# Engineering an antibody Fv against the Toll-like receptor 7 TIR domain

The target is the TIR domain of Toll-like receptor 7 from Drosophila melanogaster.

Target sequence: KLYDAVLLHSAKDSEFVCQHLAAQLETGRPPLRVCLQHRDLAHDATHYQLLEATRVSRRVVILLTRNFLQTEWARCELRRSVHDALRGRPQKLVIIEEPEVAFEAESDIELLPYLKTSAVHRIRRSDRHFWEKLRYAL

Starting heavy chain (HC) and light chain (LC) variable domains, each numbered sequentially: VH: QVQLVQSGAEVKKPGSSVKVSCKVSGGTFSKYIINWVRQAPGQGLEWMGRILLVNGRTNYAQKFQGRVTITADESTSTAYMELSSLRSEDTAVYYCARLSIKTKDAIWGQGTMVTVSS VL: DIQMTQSPSSLSASVGDRVTITCQASQDINNWLNWYQHKPGKAPNLLISDASTLQTGVPSRFSGSGSGTHFTFTISSLQPEDIATYYCQHYDGYTGVTFGQGTKLEIK

Backbone model:
Amino acid sequence: KLYDAVLLHSAKDSEFVCQHLAAQLETGRPPLRVCLQHRDLAHDATHYQLLEATRVSRRVVILLTRNFLQTEWARCELRRSVHDALRGRPQKLVIIEEPEVAFEAESDIELLPYLKTSAVHRIRRSDRHFWEKLRYAL
Amino acid sequence: QVQLVQSGAEVKKPGSSVKVSCKVSGGTFSKYIINWVRQAPGQGLEWMGRILLVNGRTNYAQKFQGRVTITADESTSTAYMELSSLRSEDTAVYYCARLSIKTKDAIWGQGTMVTVSS
Amino acid sequence: DIQMTQSPSSLSASVGDRVTITCQASQDINNWLNWYQHKPGKAPNLLISDASTLQTGVPSRFSGSGSGTHFTFTISSLQPEDIATYYCQHYDGYTGVTFGQGTKLEIK
């Protein structure tokens, strides 16, 4: 696999993703190879481009924020790519949850199957062991 | 447009139960989270709990845990709040509300007055 | 879990006055705080979401600010129709919803 993880996130969360999340993963021990949606893929990546990124990655990581639900998850192309990448492989998905959206995200009929299954790692961003749990899931 | 219409006022005796209904019209029923909030005379707003309509998952305020039951019936697009072991201090106006982070709106029912007296 | 402490509990002001209401959270809640207006006999009305975002149709004299643990709500020039009780409200996907105690605003 070319990447240990592809990180799907809202462009509005790019500062957190680049400066904190990716920085910790890429410089930690061991360093991880991370594909960031808005750093490493074309602007408005198509279904094919997103699916290819997931194919060459060990894990698909979603940063689940209000921004993500309002922007990226509203895109048919992204939803289709995620469903296609995870068909028969739900364990490939890791979800980083912001407390703000944790309850409401379960009302989304396309996210709900992933949020309900024990095969998917759901990690609260507010968890005091966040980095340990994230590295374990990757 | 989404509307929430509640059942009518009720007068109850201490020790009994009340079940208030909240009919949701408009939009897609399964997309909603219905919250229940009450206000006793001279008091502030008090959150009681919520239900995720797609699967019936509930979350209750600690104060009401054990006395409140929130349910939903998809076939009638109606959410319910049942409060048991009523006391005089449960006299209040009870509201259902659709509060959504995703759509950035708040839609409230008209309120249901519940009076608990001997 | 999270406690929301609102100040003052009541307030008298004249038409045209600047009114400020504060809300303190017992722990850091980012900007996950709303402000509501509630008039007797009516349902609560959402004025401000996410600490500072004015809702559609709400007059510009209303504003909010703050993050973390300290939040303020301001009416820049009080109007007669602004008489109500105002509430801050925290929301959270794990613990639910918490309202402040309320601030009853009266004329003079």

All structures and outcomes here come from computation, and none has been measured.

## The third loops and the HC second loop

The first mutant combines HC I101A, LC D92R and LC G93N, and introducing them decreases predicted affinity. In the starting design, HC I101 rests against target R66 and E100 and hydrogen-bonds through its backbone to E104. LC G93 shares a backbone hydrogen bond with target P99, which LC D92 only grazes. Alanine removes packing surface and asparagine may crowd a close backbone approach, but the mutant has no reliable bound model to confirm either idea. The starting design remains the current lead.

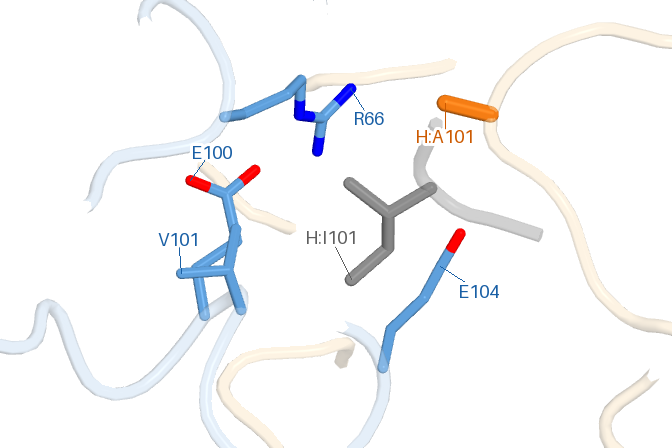
HC I101A is overlaid on the earlier pose near target R66, E100, V101 and E104, with the old side chain gray, the new one orange and target residues blue. Each close-up shows one of several predicted models, with close polar atoms joined by dashes; the description keeps to bonds found in a majority of the models.

By the model's reckoning, the mutant with HC L52A, S100D and K102E is a weaker binder than the current lead. HC L52 lies against target F103, E106 and S107, HC S100 hydrogen-bonds to target E104, and HC K102 forms a salt bridge with target D108. The mutant's placement is uncertain, but two new carboxylates would plausibly be repelled by this acidic surface.

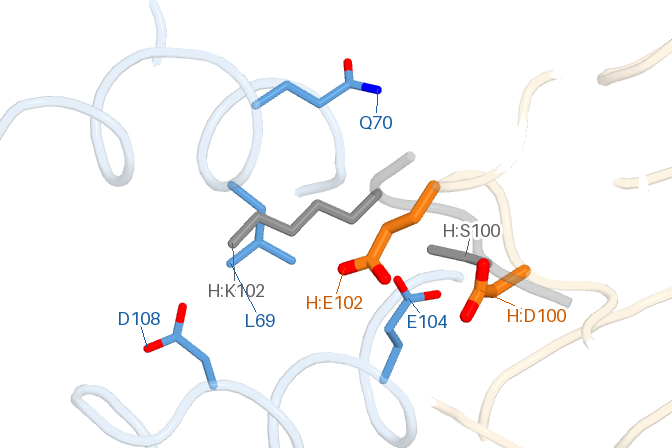
HC K102E and S100D are overlaid on the earlier pose beside target L69, Q70, E104 and D108.

Under HC R57M and LC D92M, computed affinity moves downward. HC R57 leans on target F103 and pairs with the charge of E106, whereas LC D92 has little contact to lose. Methionine can pack but cannot form a salt bridge, which may explain the decline, although no dependable complex emerges.

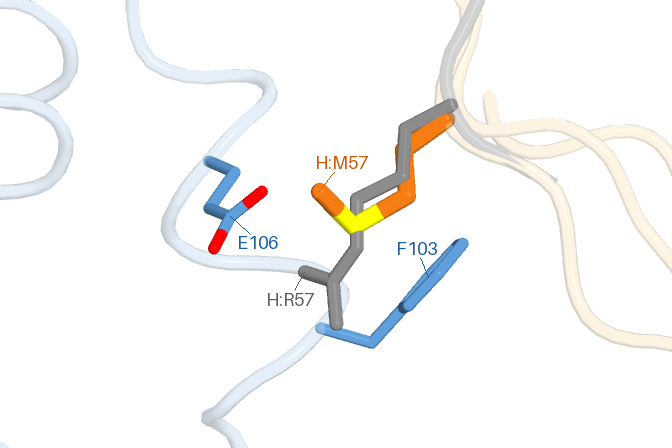
HC R57M is superimposed on the earlier pose next to target F103 and E106.

For HC V54L, the predicted effect on binding is favorable. Valine reaches only target L112, while leucine, one carbon longer, keeps that contact and extends to S107. The gain belongs to this single mutation and probably reflects better filling of the space between those residues. This mutant becomes the current lead.

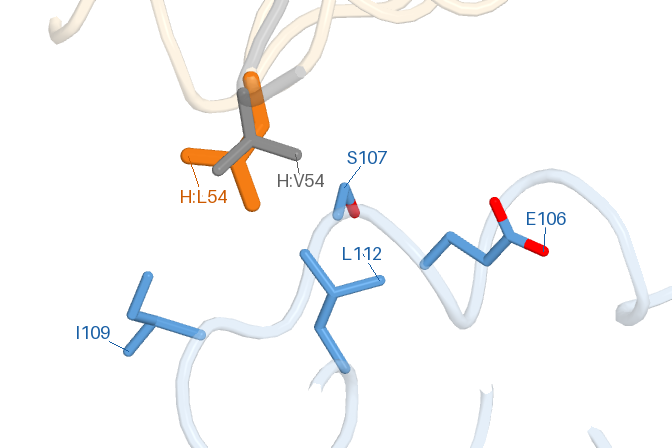
HC V54L is shown with target E106, S107, I109 and L112.

The next mutant carries HC L52I, K102I and K104R, and its modelled binding is far stronger than that of the current lead. In the lead, HC K102 makes backbone hydrogen bonds to target Q70 and E104 but no longer shows the D108 salt bridge. Isoleucine keeps the Q70 bond and, in place of the other, packs against target L69 and E104.

HC I52 has the same partners as leucine, and HC R104, like lysine, lies against the similarly charged target R66. Nearby, HC I101 loses its packing with target R66 and E100, and LC D50 is no longer close to the like charge of target E100. New hydrophobic contact with L69 is an attractive explanation, but the mutations' effects cannot be separated. All three are carried forward.

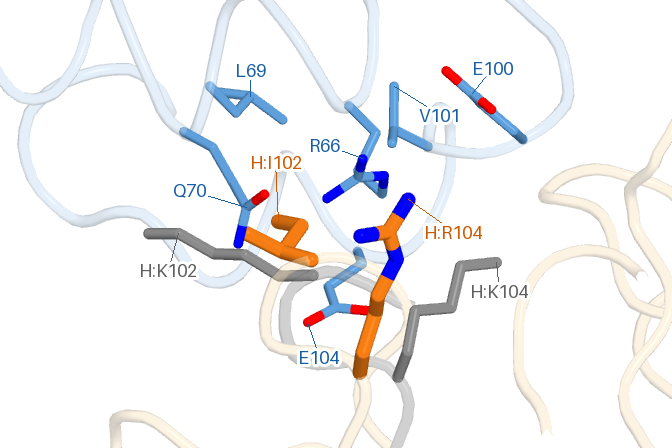
HC K102I and K104R are shown with target R66, L69, Q70, E100, V101 and E104.

Introducing HC S100G sharply decreases predicted affinity. Serine hydrogen-bonds to target E104, which glycine hardly reaches. The lost bond is the likely cause, and glycine's flexibility may also loosen the loop. Even a small polar side chain can therefore matter greatly, and serine stays.

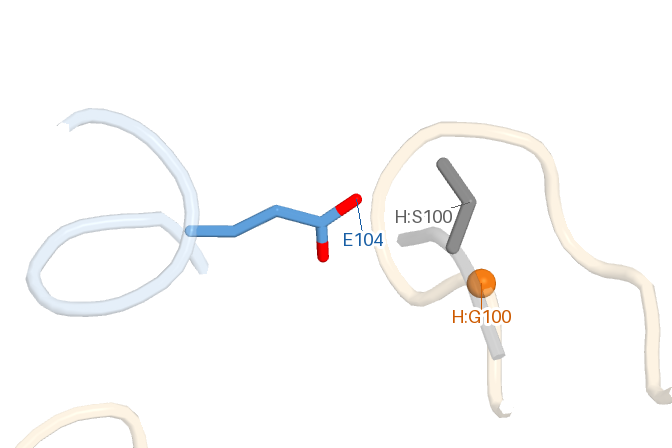
HC S100G is shown beside target E104.

## The LC third loop and the surface around target P99

The model rates the mutant with HC L54E, LC Y91W and LC Y94F a much weaker binder than the current lead. HC L54 now nestles against target S107, I109 and L112, a largely nonpolar patch ill suited to glutamate. LC Y94 packs against target P99, A102 and R124 and hydrogen-bonds to the strand residue E97, and phenylalanine lacks its hydroxyl. LC Y91 only brushes target E100. With no trustworthy bound structure, the loss cannot be assigned to one mutation.

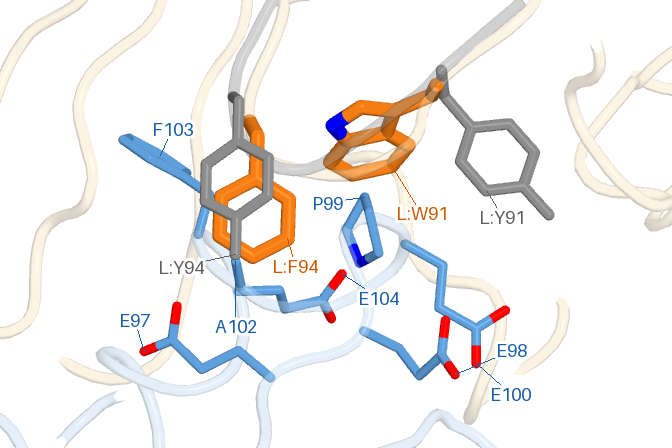
LC Y94F and Y91W are overlaid on the earlier pose near target E97, P99, E100 and A102.

With HC I102Y, HC R104Y and LC Y94Q, expected affinity falls steeply. Bulky rings replace the HC side chains that meet target L69, E104 and R66, while LC 94 loses the ring that covers target P99 and A102. Crowding on one side and lost packing on the other are both possible, but the model cannot place this mutant reliably.

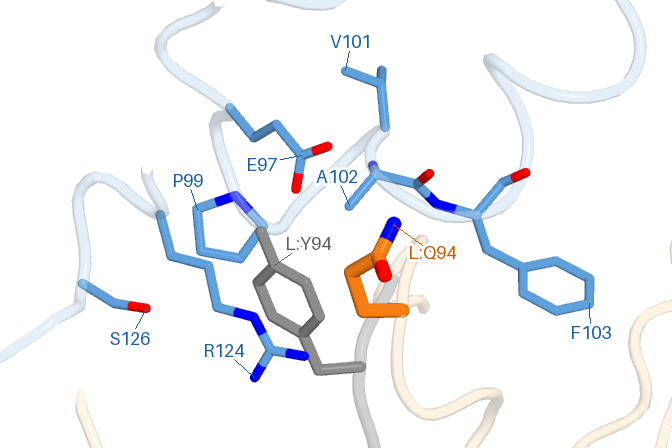
LC Y94Q is overlaid on the earlier pose near target E97, P99, A102 and R124.

Together, HC K31S, LC Y91F and LC G93P have a strongly unfavorable effect on computed binding. HC K31 and LC Y91 make only glancing contact with target S107 and E100, respectively. Suspicion thus falls on LC 93, where proline would restrict the backbone that bonds to target P99. This remains an inference, since the mutant's binding geometry is unresolved.

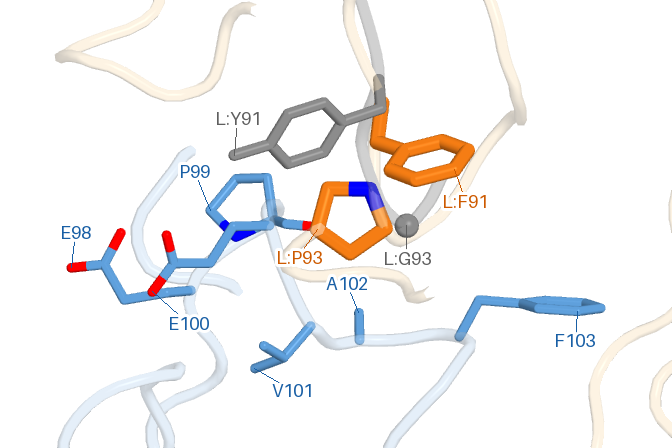
LC G93P and Y91F are superimposed on the earlier pose along target E98 to F103.

When HC I52M is paired with LC G93M, predicted binding is far weaker than that of the current lead. One flexible methionine replaces the branched side chain against target F103, E106 and S107, and the other adds bulk beside target P99. Again no convincing complex results. Asparagine, proline and methionine at LC 93 all accompany losses, which suggests a need for glycine, although none is tested alone.

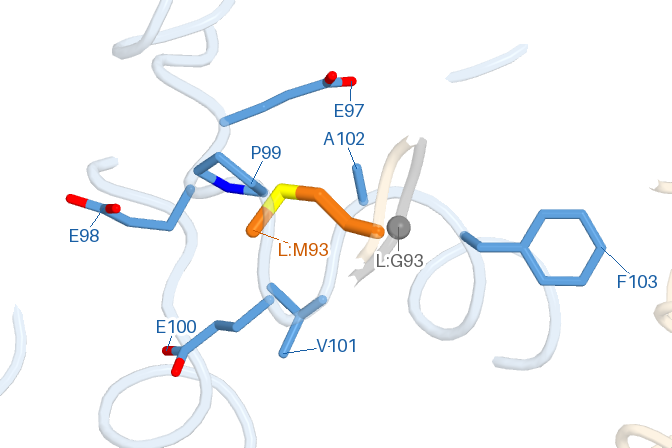
LC G93M is overlaid on the earlier pose along target E97 to F103.

## The HC third loop and target L69

Introducing HC I52L and I102R lowers predicted affinity. The restored leucine touches the same target residues as isoleucine. HC R102 still reaches target L69 and bonds to Q70, but exchanges packing against E104 for a backbone hydrogen bond, while HC I101 regains packing with target R66. Arginine's aliphatic stem may be only a partial substitute for isoleucine, though the contacts do not reveal which mutation is responsible.

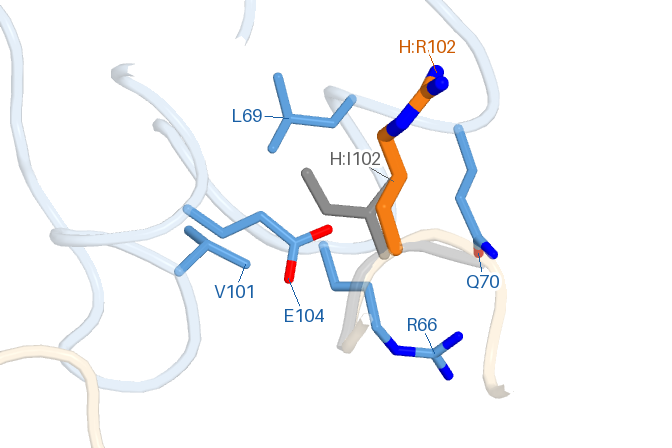
HC I102R is shown with target R66, L69, Q70, V101 and E104.

In the model, the HC I102G mutant is a far weaker binder than the current lead. Glycine removes the side chain that lies against target L69 and E104, and no bound arrangement is predicted with confidence. This mutation isolates the importance of HC 102, where isoleucine probably supplies both packing and backbone restraint. The lead is unchanged.

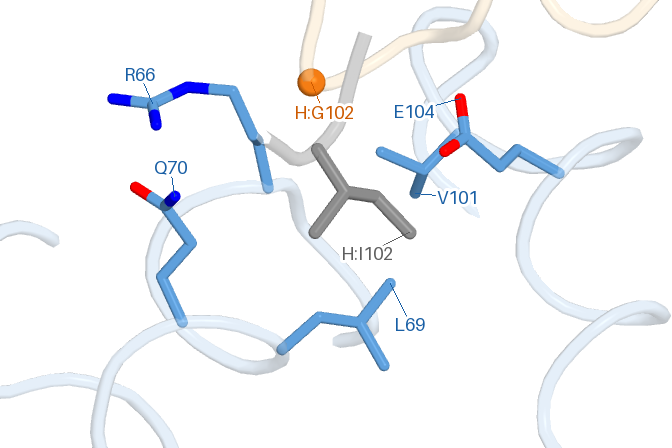
HC I102G is overlaid on the earlier pose near target R66, L69, Q70, V101 and E104.

## The target helix bearing F103 and E106

Under HC R50N and R57F, modelled affinity drops sharply. Both arginines lie against target F103, and HC R57 also forms the salt bridge with target E106. The mutant docks differently, with HC N50 making no consistent contact and HC F57 meeting target R87 and G88. The long, basic side chains apparently help hold the antibody at its original site.

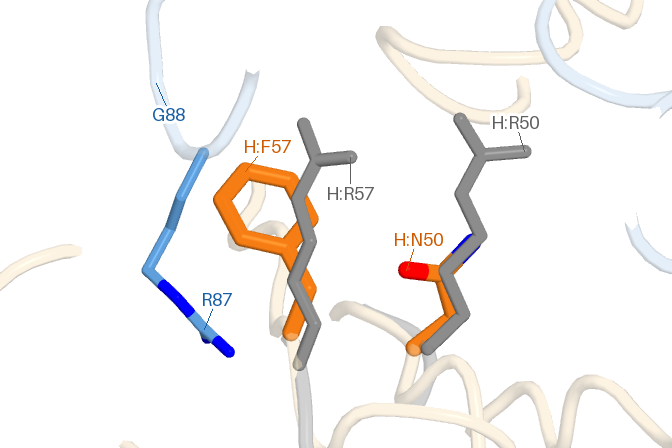
HC R57F and R50N are shown near target R87 and G88, with the old binder laid onto the new pose.

The predicted effect of HC I33V with HC R57K is favorable. Valine preserves isoleucine's contacts with target F103 and E104. Lysine keeps the packing against F103 and E106 and the E106 salt bridge, without arginine's close approach to the positive target R122. Reduced repulsion may contribute, although the valine could matter too. Both mutations join the current lead.

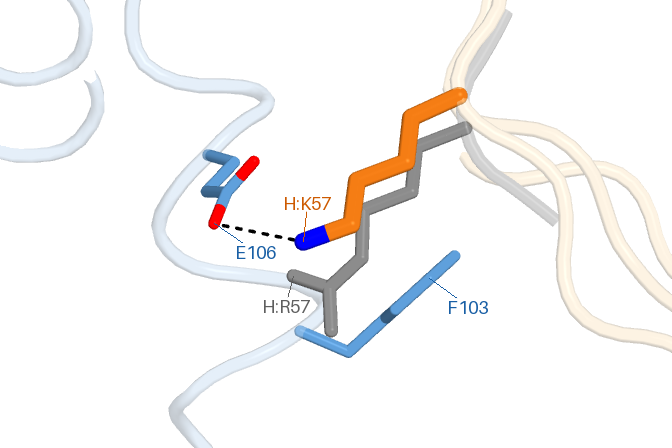
HC R57K is shown with target F103 and E106.

For the mutant with HC K57S, HC T58R and LC Y94W, computed binding is far weaker than that of the current lead. Serine offers only a hydrogen bond to target E106 in place of lysine's salt bridge and packing, and HC 58 skims target F103 before and after. Tryptophan adds packing with target E97 and E98 but loses the hydrogen bond to E97.

Elsewhere, LC W32 shifts from target R66 and E98 to P99, LC Y91 gains a hydrogen bond to target R66, and HC I101 loses its packing with target V101. The new contacts seemingly fail to repay those lost, and the mutations are not kept.

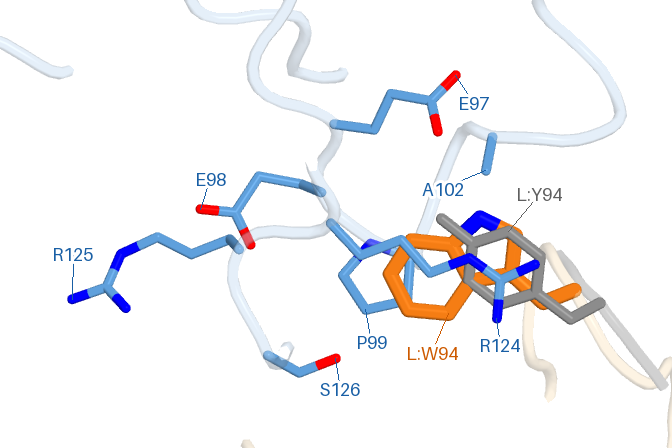
LC Y94W is shown with target E97, E98, P99, A102 and R124.

## The complete interface

The best design carries HC I33V, L52I, V54L, R57K, K102I and K104R, with the LC unchanged. It is predicted to bind far more strongly than the starting design, through a confidently modelled interface.

Final sequences: VH: QVQLVQSGAEVKKPGSSVKVSCKVSGGTFSKYVINWVRQAPGQGLEWMGRIILLNGKTNYAQKFQGRVTITADESTSTAYMELSSLRSEDTAVYYCARLSIITRDAIWGQGTMVTVSS VL: DIQMTQSPSSLSASVGDRVTITCQASQDINNWLNWYQHKPGKAPNLLISDASTLQTGVPSRFSGSGSGTHFTFTISSLQPEDIATYYCQHYDGYTGVTFGQGTKLEIK

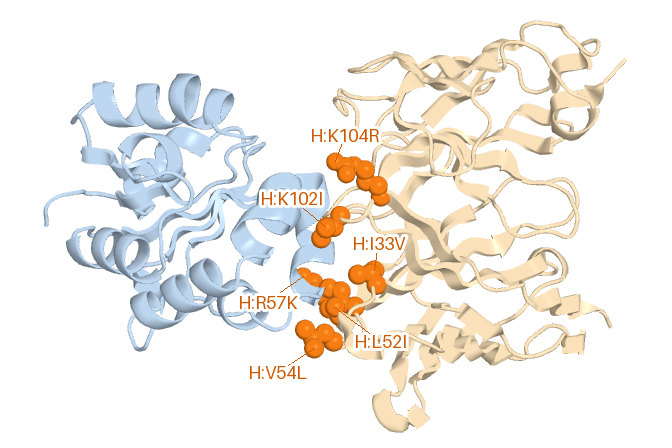
The final complex is shown with the target pale blue, the binder pale orange and side chains that differ from the start as orange spheres.

The predictions favor a binder that covers the target helix from P99 to S107 with nonpolar surface while giving its glutamates polar partners. HC V33, R50, I52 and N59 surround target F103, and a long, positive side chain at HC 57 pairs with target E106. Single mutations give the clearest evidence, supporting leucine at HC 54 against target S107 and L112, serine at HC 100 for target E104, and isoleucine over glycine at HC 102 beside target L69.

On the LC, the favored design keeps W32 against target E100, D50 paired with target R66, G93 close to target P99, and Y94 hydrogen-bonded to target E97.

The predictions argue most directly against glycine at HC 100 or 102. Combined mutants also caution against acidic residues at HC 54, 100 or 102, removing the positive side chains at HC 50 and 57, and replacing LC G93 or Y94.